# Mutating a nanobody against a large polyvalent protein associated domain-containing protein

Our target was the large polyvalent protein associated domain-containing protein: MKYDARACHFNMDTGCVELRLRDGRKISIDCTGVEDALNVTMAQQTELDYLIYNDPLGYADLILNGDLEEYLKNVAGSHGLED

The starting nanobody, numbered sequentially like the target, was: QVQLVESGGGLVQAGGSLRLSCAASGRTSSINAMGWYRQAPGKQRELVAAINSRGVTLYGDFVKGRFTISRGNAKNTVYLQMNSLSVEDTAVYYCAASVNTANIIPFLYPDAMDYWGQGTQVTVSS

Co-folded model of the target and the binder:
């Protein structure tokens, strides 16, 4: 199953990654809800924050495809030194 | 086979709240994700909210934080808490379920849903 995104950005006021589809529909992903649902570690949270701020479309793609947990397993701690 | 039964619909004044429930029965272990769509007369069915087996949630942008989807302890029940309702929320609300693996993309496409409930009417009066 594929989707076709036109735009994606993080909304700091709502804490959601907002995805606009090519057909004009808009979808919100609750970033805090994802972090809570997956019981992420501090290192994983840092990595998610990096994605959300720097590549919100990449974040949305991982979430929608169900790949986020595998991604975090492979890259956790890459950006944790910045804390 | 899976059956989905909605409840909690009804008449409510604008500004009010309503909680919808959807109970799944049958071969529920195959369900990966559940969610809610709505359809007003003359309009297309649109995604309201979805939640997968891991607890990841999606919302239609029109929700704007007013609605919250959650899952019951046994994973066979989902709830939609609807706050700050307006006349524009008047619609039939449908529960839907997908048996696809961890992927929540099918909820972007009503035609990809595997099971549908019968719908429950929500009417918001001004």
């Amino acid at each position: 199953m594929k989707y076709d995104a036109r735009a994606c950005h993080f909304n700091m006021d709502t804490g959601c990654v907002e995805l606009r589809l090519r057909d004009g529909r808009k979808i919100s992903i609750d970033c805090t809800g994802v972090e809570d649902a997956l019981n992420v570690t501090m290192a994983q949270q840092t990595e998610l924050d990096y994605l959300i701020y720097n590549d919100p479309l990449g974040y949305a793609d991982l979430i929608l495809n169900g790949d986020l947990e595998e991604y975090l397993k492979n890259v956790a701690g890459s950006h944790g030194l910045e804390d | 086979q899976v059956q989905l039964v909605e409840s909690g619909g009804g008449l409510v004044q604008a500004g009010g709240s309503l909680r919808l429930s959807c109970a799944a029965s049958g071969r529920t272990s195959s369900i990966n994700a559940m969610g809610w769509y709505r359809q007003a007369p003359g309009k297309q069915r649109e995604l309201v909210a979805a939640i997968n087996s891991r607890g990841v949630t999606l919302y239609g942008d029109f929700v704007k934080g007013r609605f919250t989807i959650s899952r019951g302890n046994a994973k066979n029940t989902v709830y939609l808490q609807m706050n700050s309702l307006s006349v524009e929320d008047t619609a039939v609300y449908y529960c839907a379920a997908s048996v696809n693996t961890a992927n929540i993309i099918p909820f972007l496409y009503p035609d990809a849903m595997d099971y549908w409930g019968q719908g429950t009417q929500v009417t918001v009066s001004s």

Every structure and binding effect here came from computation rather than measurement.

## Threonine in place of Ala102, isoleucine in place of Leu108

This double mutant's predicted affinity, set against the start, came out far behind. Ala102 had only grazed target Gly66, but Leu108 had rested against target Tyr3, Leu21 and Ile27. With no reliable pose, we could not divide the blame.

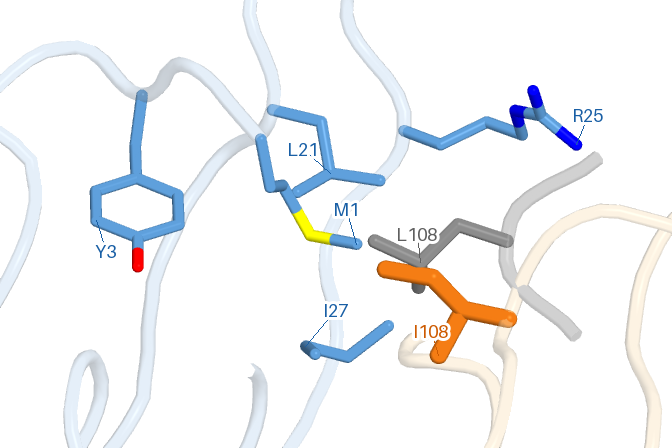
Isoleucine (orange) in place of Leu108 (gray), with target Tyr3, Leu21 and Ile27 (blue). Dashes in these pictures mark polar contacts in a single prediction; a bond that most other predictions lack is treated as absent in the text.

## Phenylalanine in place of Leu58

Due to this phenylalanine, the predicted interaction was severely undermined. Leu58 had nestled among target Ile27, Ile29 and Leu64. The mutant's placement was uncertain, but perhaps a rigid ring was too bulky for that hydrophobic patch.

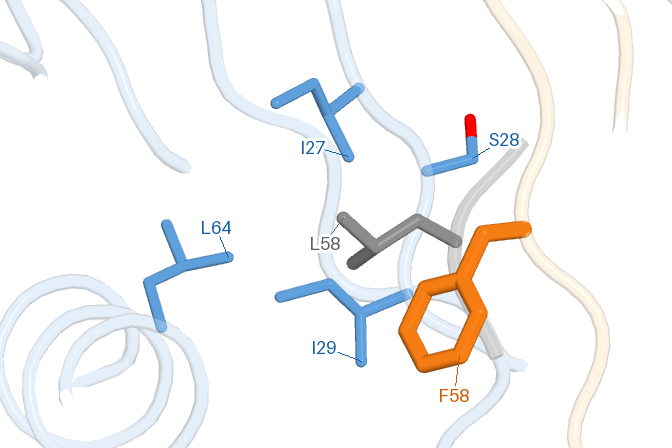
Phenylalanine in place of Leu58, with target Ile27, Ile29 and Leu64.

## Serine in place of Leu58, methionine in place of Ile105

This pair versus the running best gave a large predicted advantage to the running best. Both original residues had touched target Leu64, and Ile105 also met Met1, Tyr3 and Asn65. No convincing pose emerged, so poorer hydrophobic packing remained an inference.

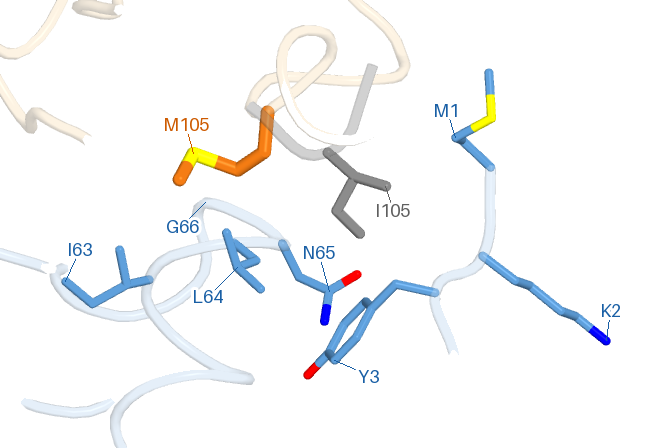
Methionine in place of Ile105, overlaid on the earlier pose, with target Met1, Tyr3 and Leu64.

## Tyrosine in place of Val56

Predicted engagement of the target by the tyrosine mutant persisted essentially unchanged. Valine had touched target Val34; tyrosine added Leu38, Ile63, Leu68 and a hydrogen bond to the Glu69 backbone. These richer contacts did not explain the tie, and valine stayed.

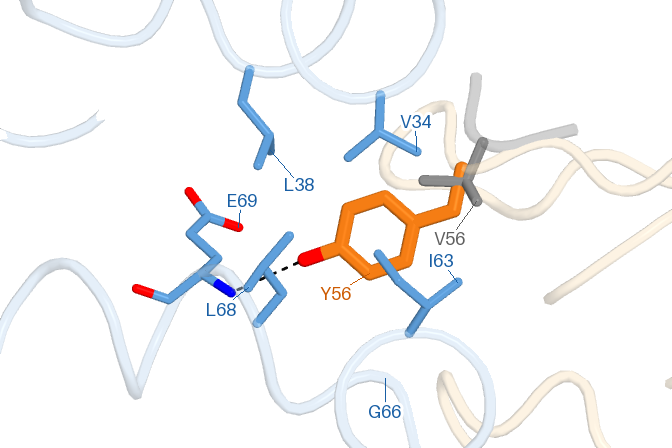
Tyrosine in place of Val56, with target Val34, Leu38 and Glu69.

## Histidine in place of Ala102, phenylalanine in place of Ile105

With these two rings introduced, predicted binding diminished. Phenylalanine may have fitted poorly where isoleucine had lain against target Tyr3 and Leu64, or histidine may have crowded target Gly66. The complex was too uncertain to tell.

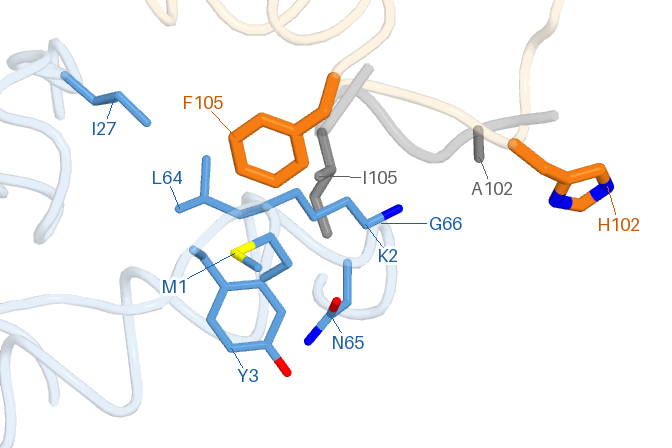
Histidine in place of Ala102 and phenylalanine in place of Ile105, with target Tyr3, Leu64 and Gly66.

## Lysine in place of Leu108

As for lysine here, the nanobody was predicted to bind far more loosely. It found no dependable pose. Burying a charge against target Tyr3, Leu21 and Ile27 would plausibly have cost lysine its surrounding water without offering a counter-charge.

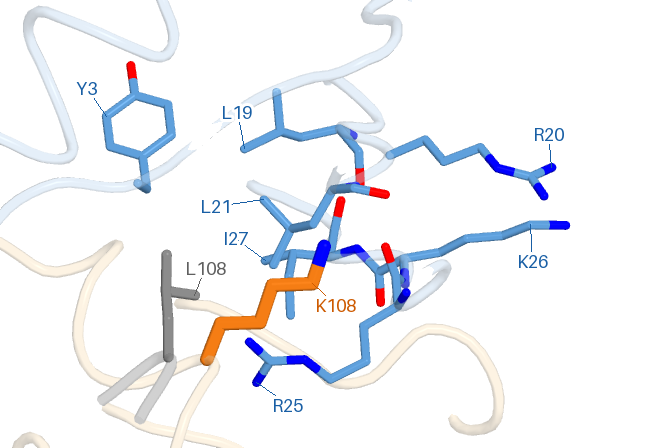
Lysine in place of Leu108, overlaid on the earlier pose, with target Tyr3, Leu21 and Ile27.

## Arginine in place of Ile105, leucine in place of Pro106

This mutant's computed affinity came out far behind the running best, with its placement unresolved. Arginine brought charge to the largely hydrophobic site around target Leu64. Pro106 had made no consistent contact but may have shaped the binder's CDR3 loop, so either mutation could have hurt.

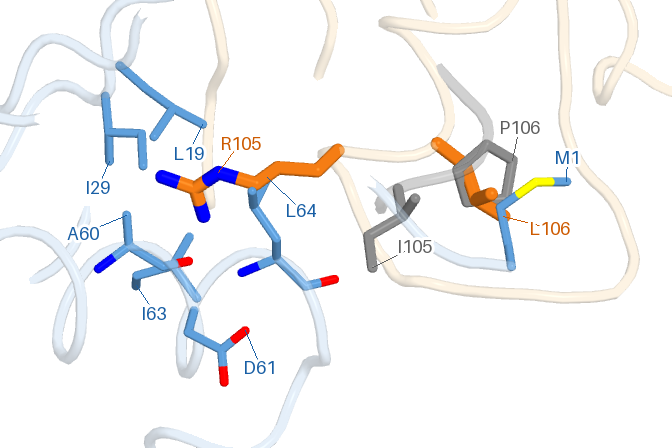
Arginine in place of Ile105 and leucine in place of Pro106, overlaid on the earlier pose, with target Met1 and Leu64.

## Phenylalanine in place of Val56

Due to this phenylalanine, the modelled interaction was reinforced, and the mutant became the running best. The ring reached beyond target Val34 to Ala37, Leu38, Ile63 and Leu68, although binder Leu58 lost target Leu64. Recall that tyrosine only tied: perhaps accommodating its polar hydroxyl had cancelled a similar packing gain.

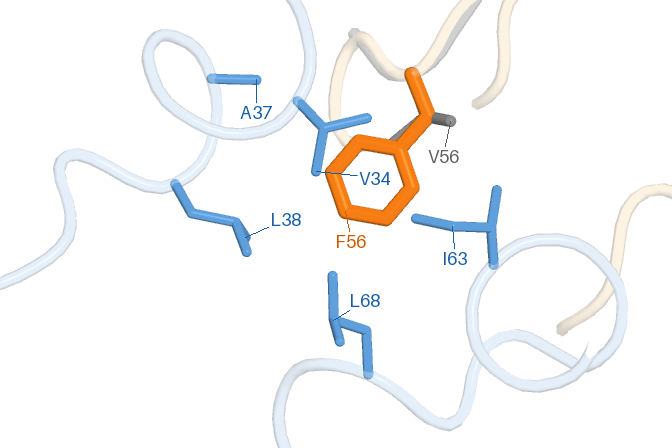
Phenylalanine in place of Val56, with target Val34, Ala37, Leu38, Ile63 and Leu68.

## Lysine in place of Thr57, arginine in place of Ala102

Against the running best, the predicted advantage went to this mutant, and both mutations were carried forward. The old residues had merely brushed the target. Now Lys57 made a backbone-to-backbone hydrogen bond with target Asp30, Arg102 formed a salt bridge with target Asp67, and binder Leu58 regained target Leu64. Positive charge plausibly suited those acidic neighbours, though neither mutation was tested alone.

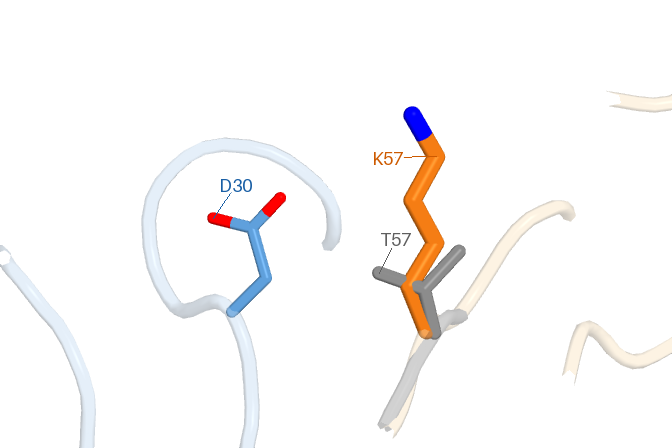
Lysine in place of Thr57, with target Asp30.

## Aspartate in place of Leu108

Predicted engagement by the aspartate mutant waned sharply, and no trustworthy pose remained. Leucine had been covering target Tyr3 and Ile27. We had now seen both charges fare badly, suggesting that this patch needed a nonpolar partner.

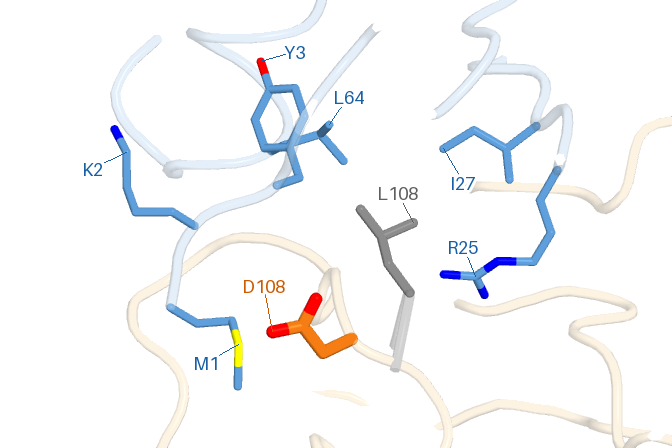
Aspartate in place of Leu108, overlaid on the earlier pose, with target Tyr3 and Ile27.

## Phenylalanine in place of Arg54

With phenylalanine here, computed binding diminished. The ring still leaned on target Glu69, as arginine had, but could not form its salt bridge. Contact alone apparently did not replace charge pairing.

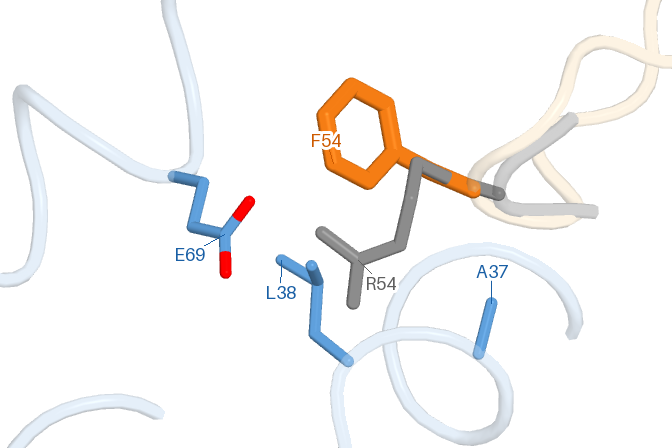
Phenylalanine in place of Arg54, with target Ala37, Leu38 and Glu69.

## Asparagine in place of Arg54

As for asparagine, this mutant was expected to bind more loosely. A hydrogen bond to target Glu69 replaced the salt bridge and packing, while binder Tyr109 lost target Tyr3. A short, neutral donor seemed an inadequate substitute.

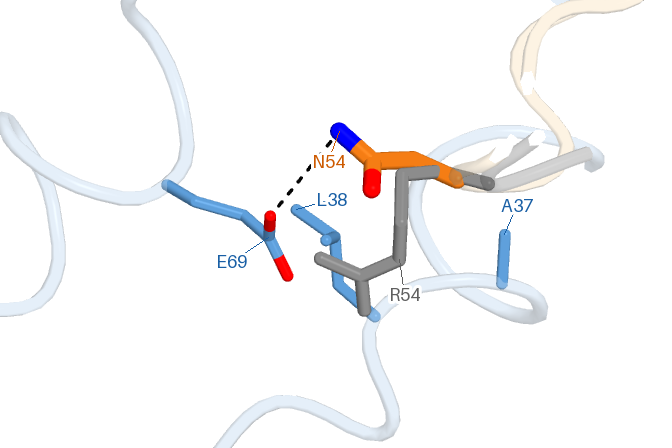
Asparagine in place of Arg54, with target Ala37, Leu38 and Glu69.

## Threonine in place of Gly55, valine in place of Pro106

This pair's predicted affinity came out behind the running best. Threonine, like glycine, only skimmed target Gly33 and Ala37, while valine made fuller contact with target Met1. Binder Ile105 gained a backbone hydrogen bond with target Leu64, but binder Tyr109 lost target Tyr3. These mixed changes offered no clear explanation.

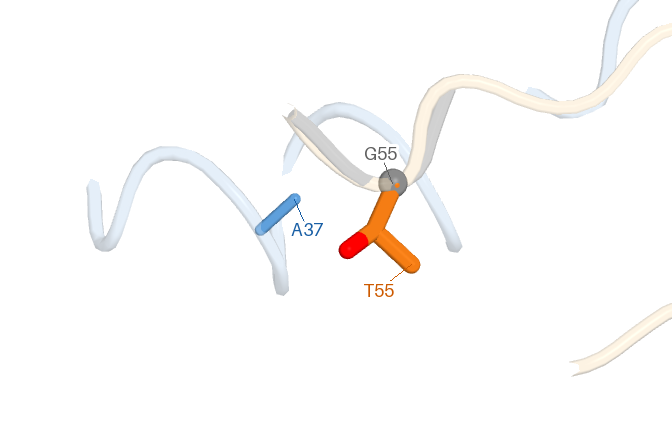
Threonine in place of Gly55, with target Ala37.

## Alanine in place of Phe56, serine in place of Asn103

Under these two mutations, the predicted interaction was essentially undisturbed, and neither was kept. Alanine gave up the ring's hydrophobic contacts, while serine stayed against target Asn65 and added a hydrogen bond to the target's Leu64 backbone. A gain may have offset a loss, but we could not separate them.

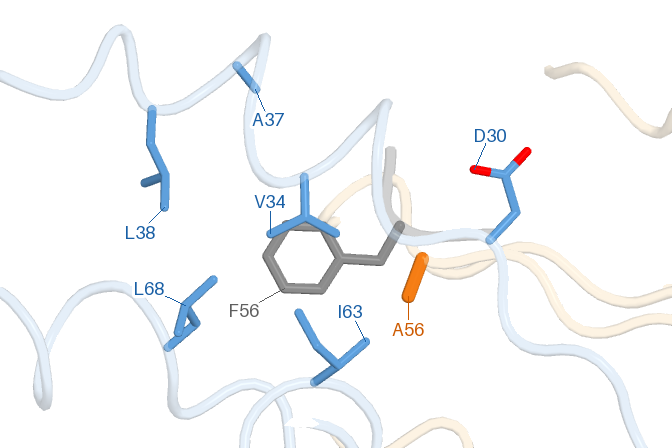
Alanine in place of Phe56, with target Val34, Leu38 and Ile63.

## Isoleucine in place of Leu108

Isoleucine alone versus the running best left the running best far ahead in predicted binding. It touched target Leu21 and Ile27, but lost leucine's contact with Tyr3 and backbone hydrogen bond to Arg25. Binder Ile105 and Tyr109 also lost target Met1 and Tyr3, respectively. Simply moving a side-chain branch toward the backbone seemed to unsettle the loop.

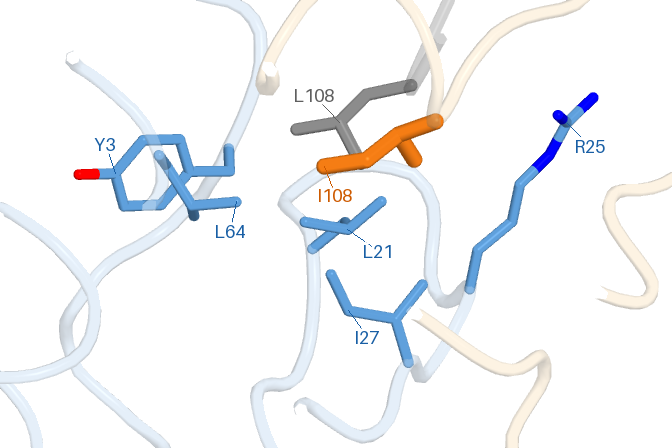
Isoleucine in place of Leu108, with target Tyr3, Leu21, Arg25 and Ile27.

## Asparagine in place of Phe56, proline in place of Leu58

Modelled engagement by this mutant waned drastically, leaving no credible pose. Both mutations removed side chains that had covered hydrophobic target residues, including Val34 and Ile29. Proline may also have distorted the binder strand that paired with target Ser28 and Asp30.

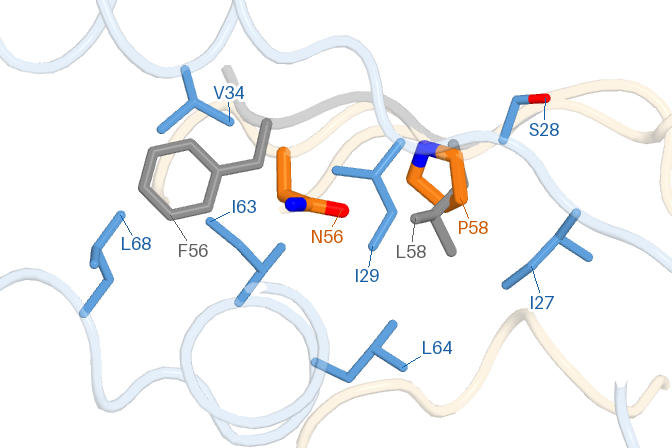
Asparagine in place of Phe56 and proline in place of Leu58, overlaid on the earlier pose, with target Ile29 and Val34.

## Tryptophan in place of Gly55

With tryptophan here, predicted binding diminished greatly. The ring lay against target Ala37, which glycine had scarcely reached, so contacts did not explain the drop. Perhaps the CDR2 loop needed a backbone shape that glycine adopted most easily.

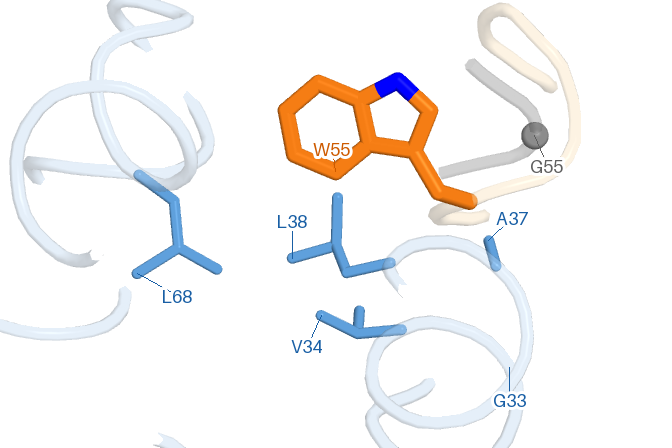
Tryptophan in place of Gly55, with target Gly33, Val34 and Ala37.

## Tyrosine in place of Arg54

As for tyrosine, the nanobody was predicted to bind much more loosely. It touched target Leu38 and hydrogen-bonded to Glu69, but lacked the salt bridge, like the other neutral replacements. Why it fell further than they did was unclear.

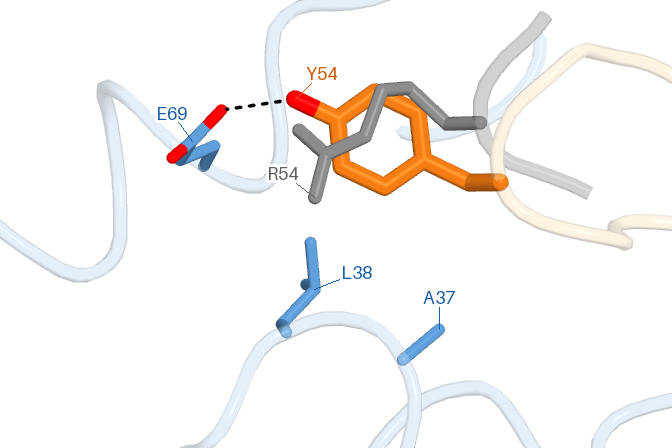
Tyrosine in place of Arg54, with target Leu38 and Glu69.

## Glutamine in place of Asn103

The glutamine mutant's predicted affinity came out far ahead, making it the running best. Glutamine kept asparagine's contact with target Asn65 and added hydrogen bonds to that residue and the target's Met1 backbone. Binder Ile104 gained target Ile63 and binder Ile105 a backbone bond with target Leu64, although binder Leu58 lost target Ile27. One extra methylene probably brought the amide within reach of its partners.

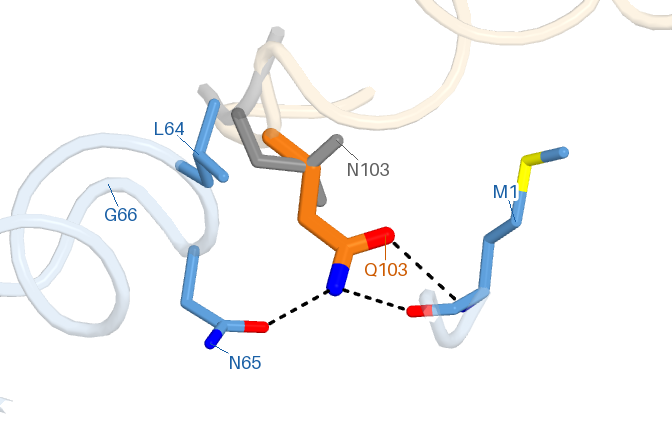
Glutamine in place of Asn103, with target Met1, Leu64 and Asn65.

## What this target wanted from a binder

The overall best design, predicted to bind far better than the start, carried Phe56, Lys57, Arg102 and Gln103: QVQLVESGGGLVQAGGSLRLSCAASGRTSSINAMGWYRQAPGKQRELVAAINSRGFKLYGDFVKGRFTISRGNAKNTVYLQMNSLSVEDTAVYYCAASVNTRQIIPFLYPDAMDYWGQGTQVTVSS

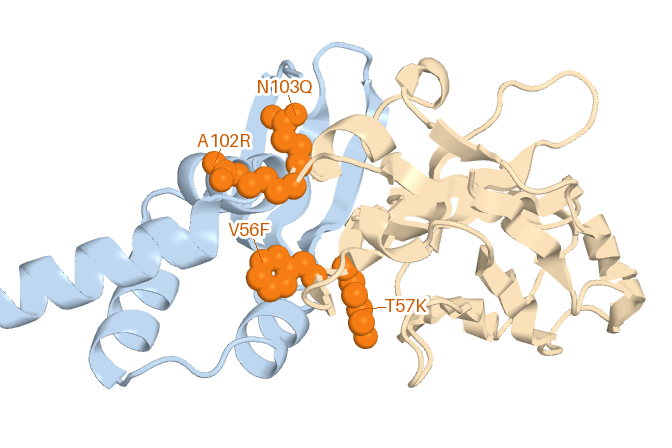
The whole complex, with the target pale blue, the binder pale orange and side chains differing from the start as orange spheres.

The predictions favored a closely fitted hydrophobic core: binder Leu58 against target Ile29 and Leu64, binder Ile105 and Leu108 around target Tyr3, and phenylalanine at the more tolerant position 56. Around that core, they favored long polar side chains, with binder Arg54 pairing with target Glu69 and binder Gln103 reaching target Met1 and Asn65. Binder Lys57 and Arg102 were favored together, beside target Asp30 and Asp67.

On the binder, the predictions argued against charge or even isoleucine at 108, phenylalanine at 58, neutral residues at 54 and bulk in place of Gly55. Replacing Ile105 also looked unfavorable, although we saw that only in double mutants.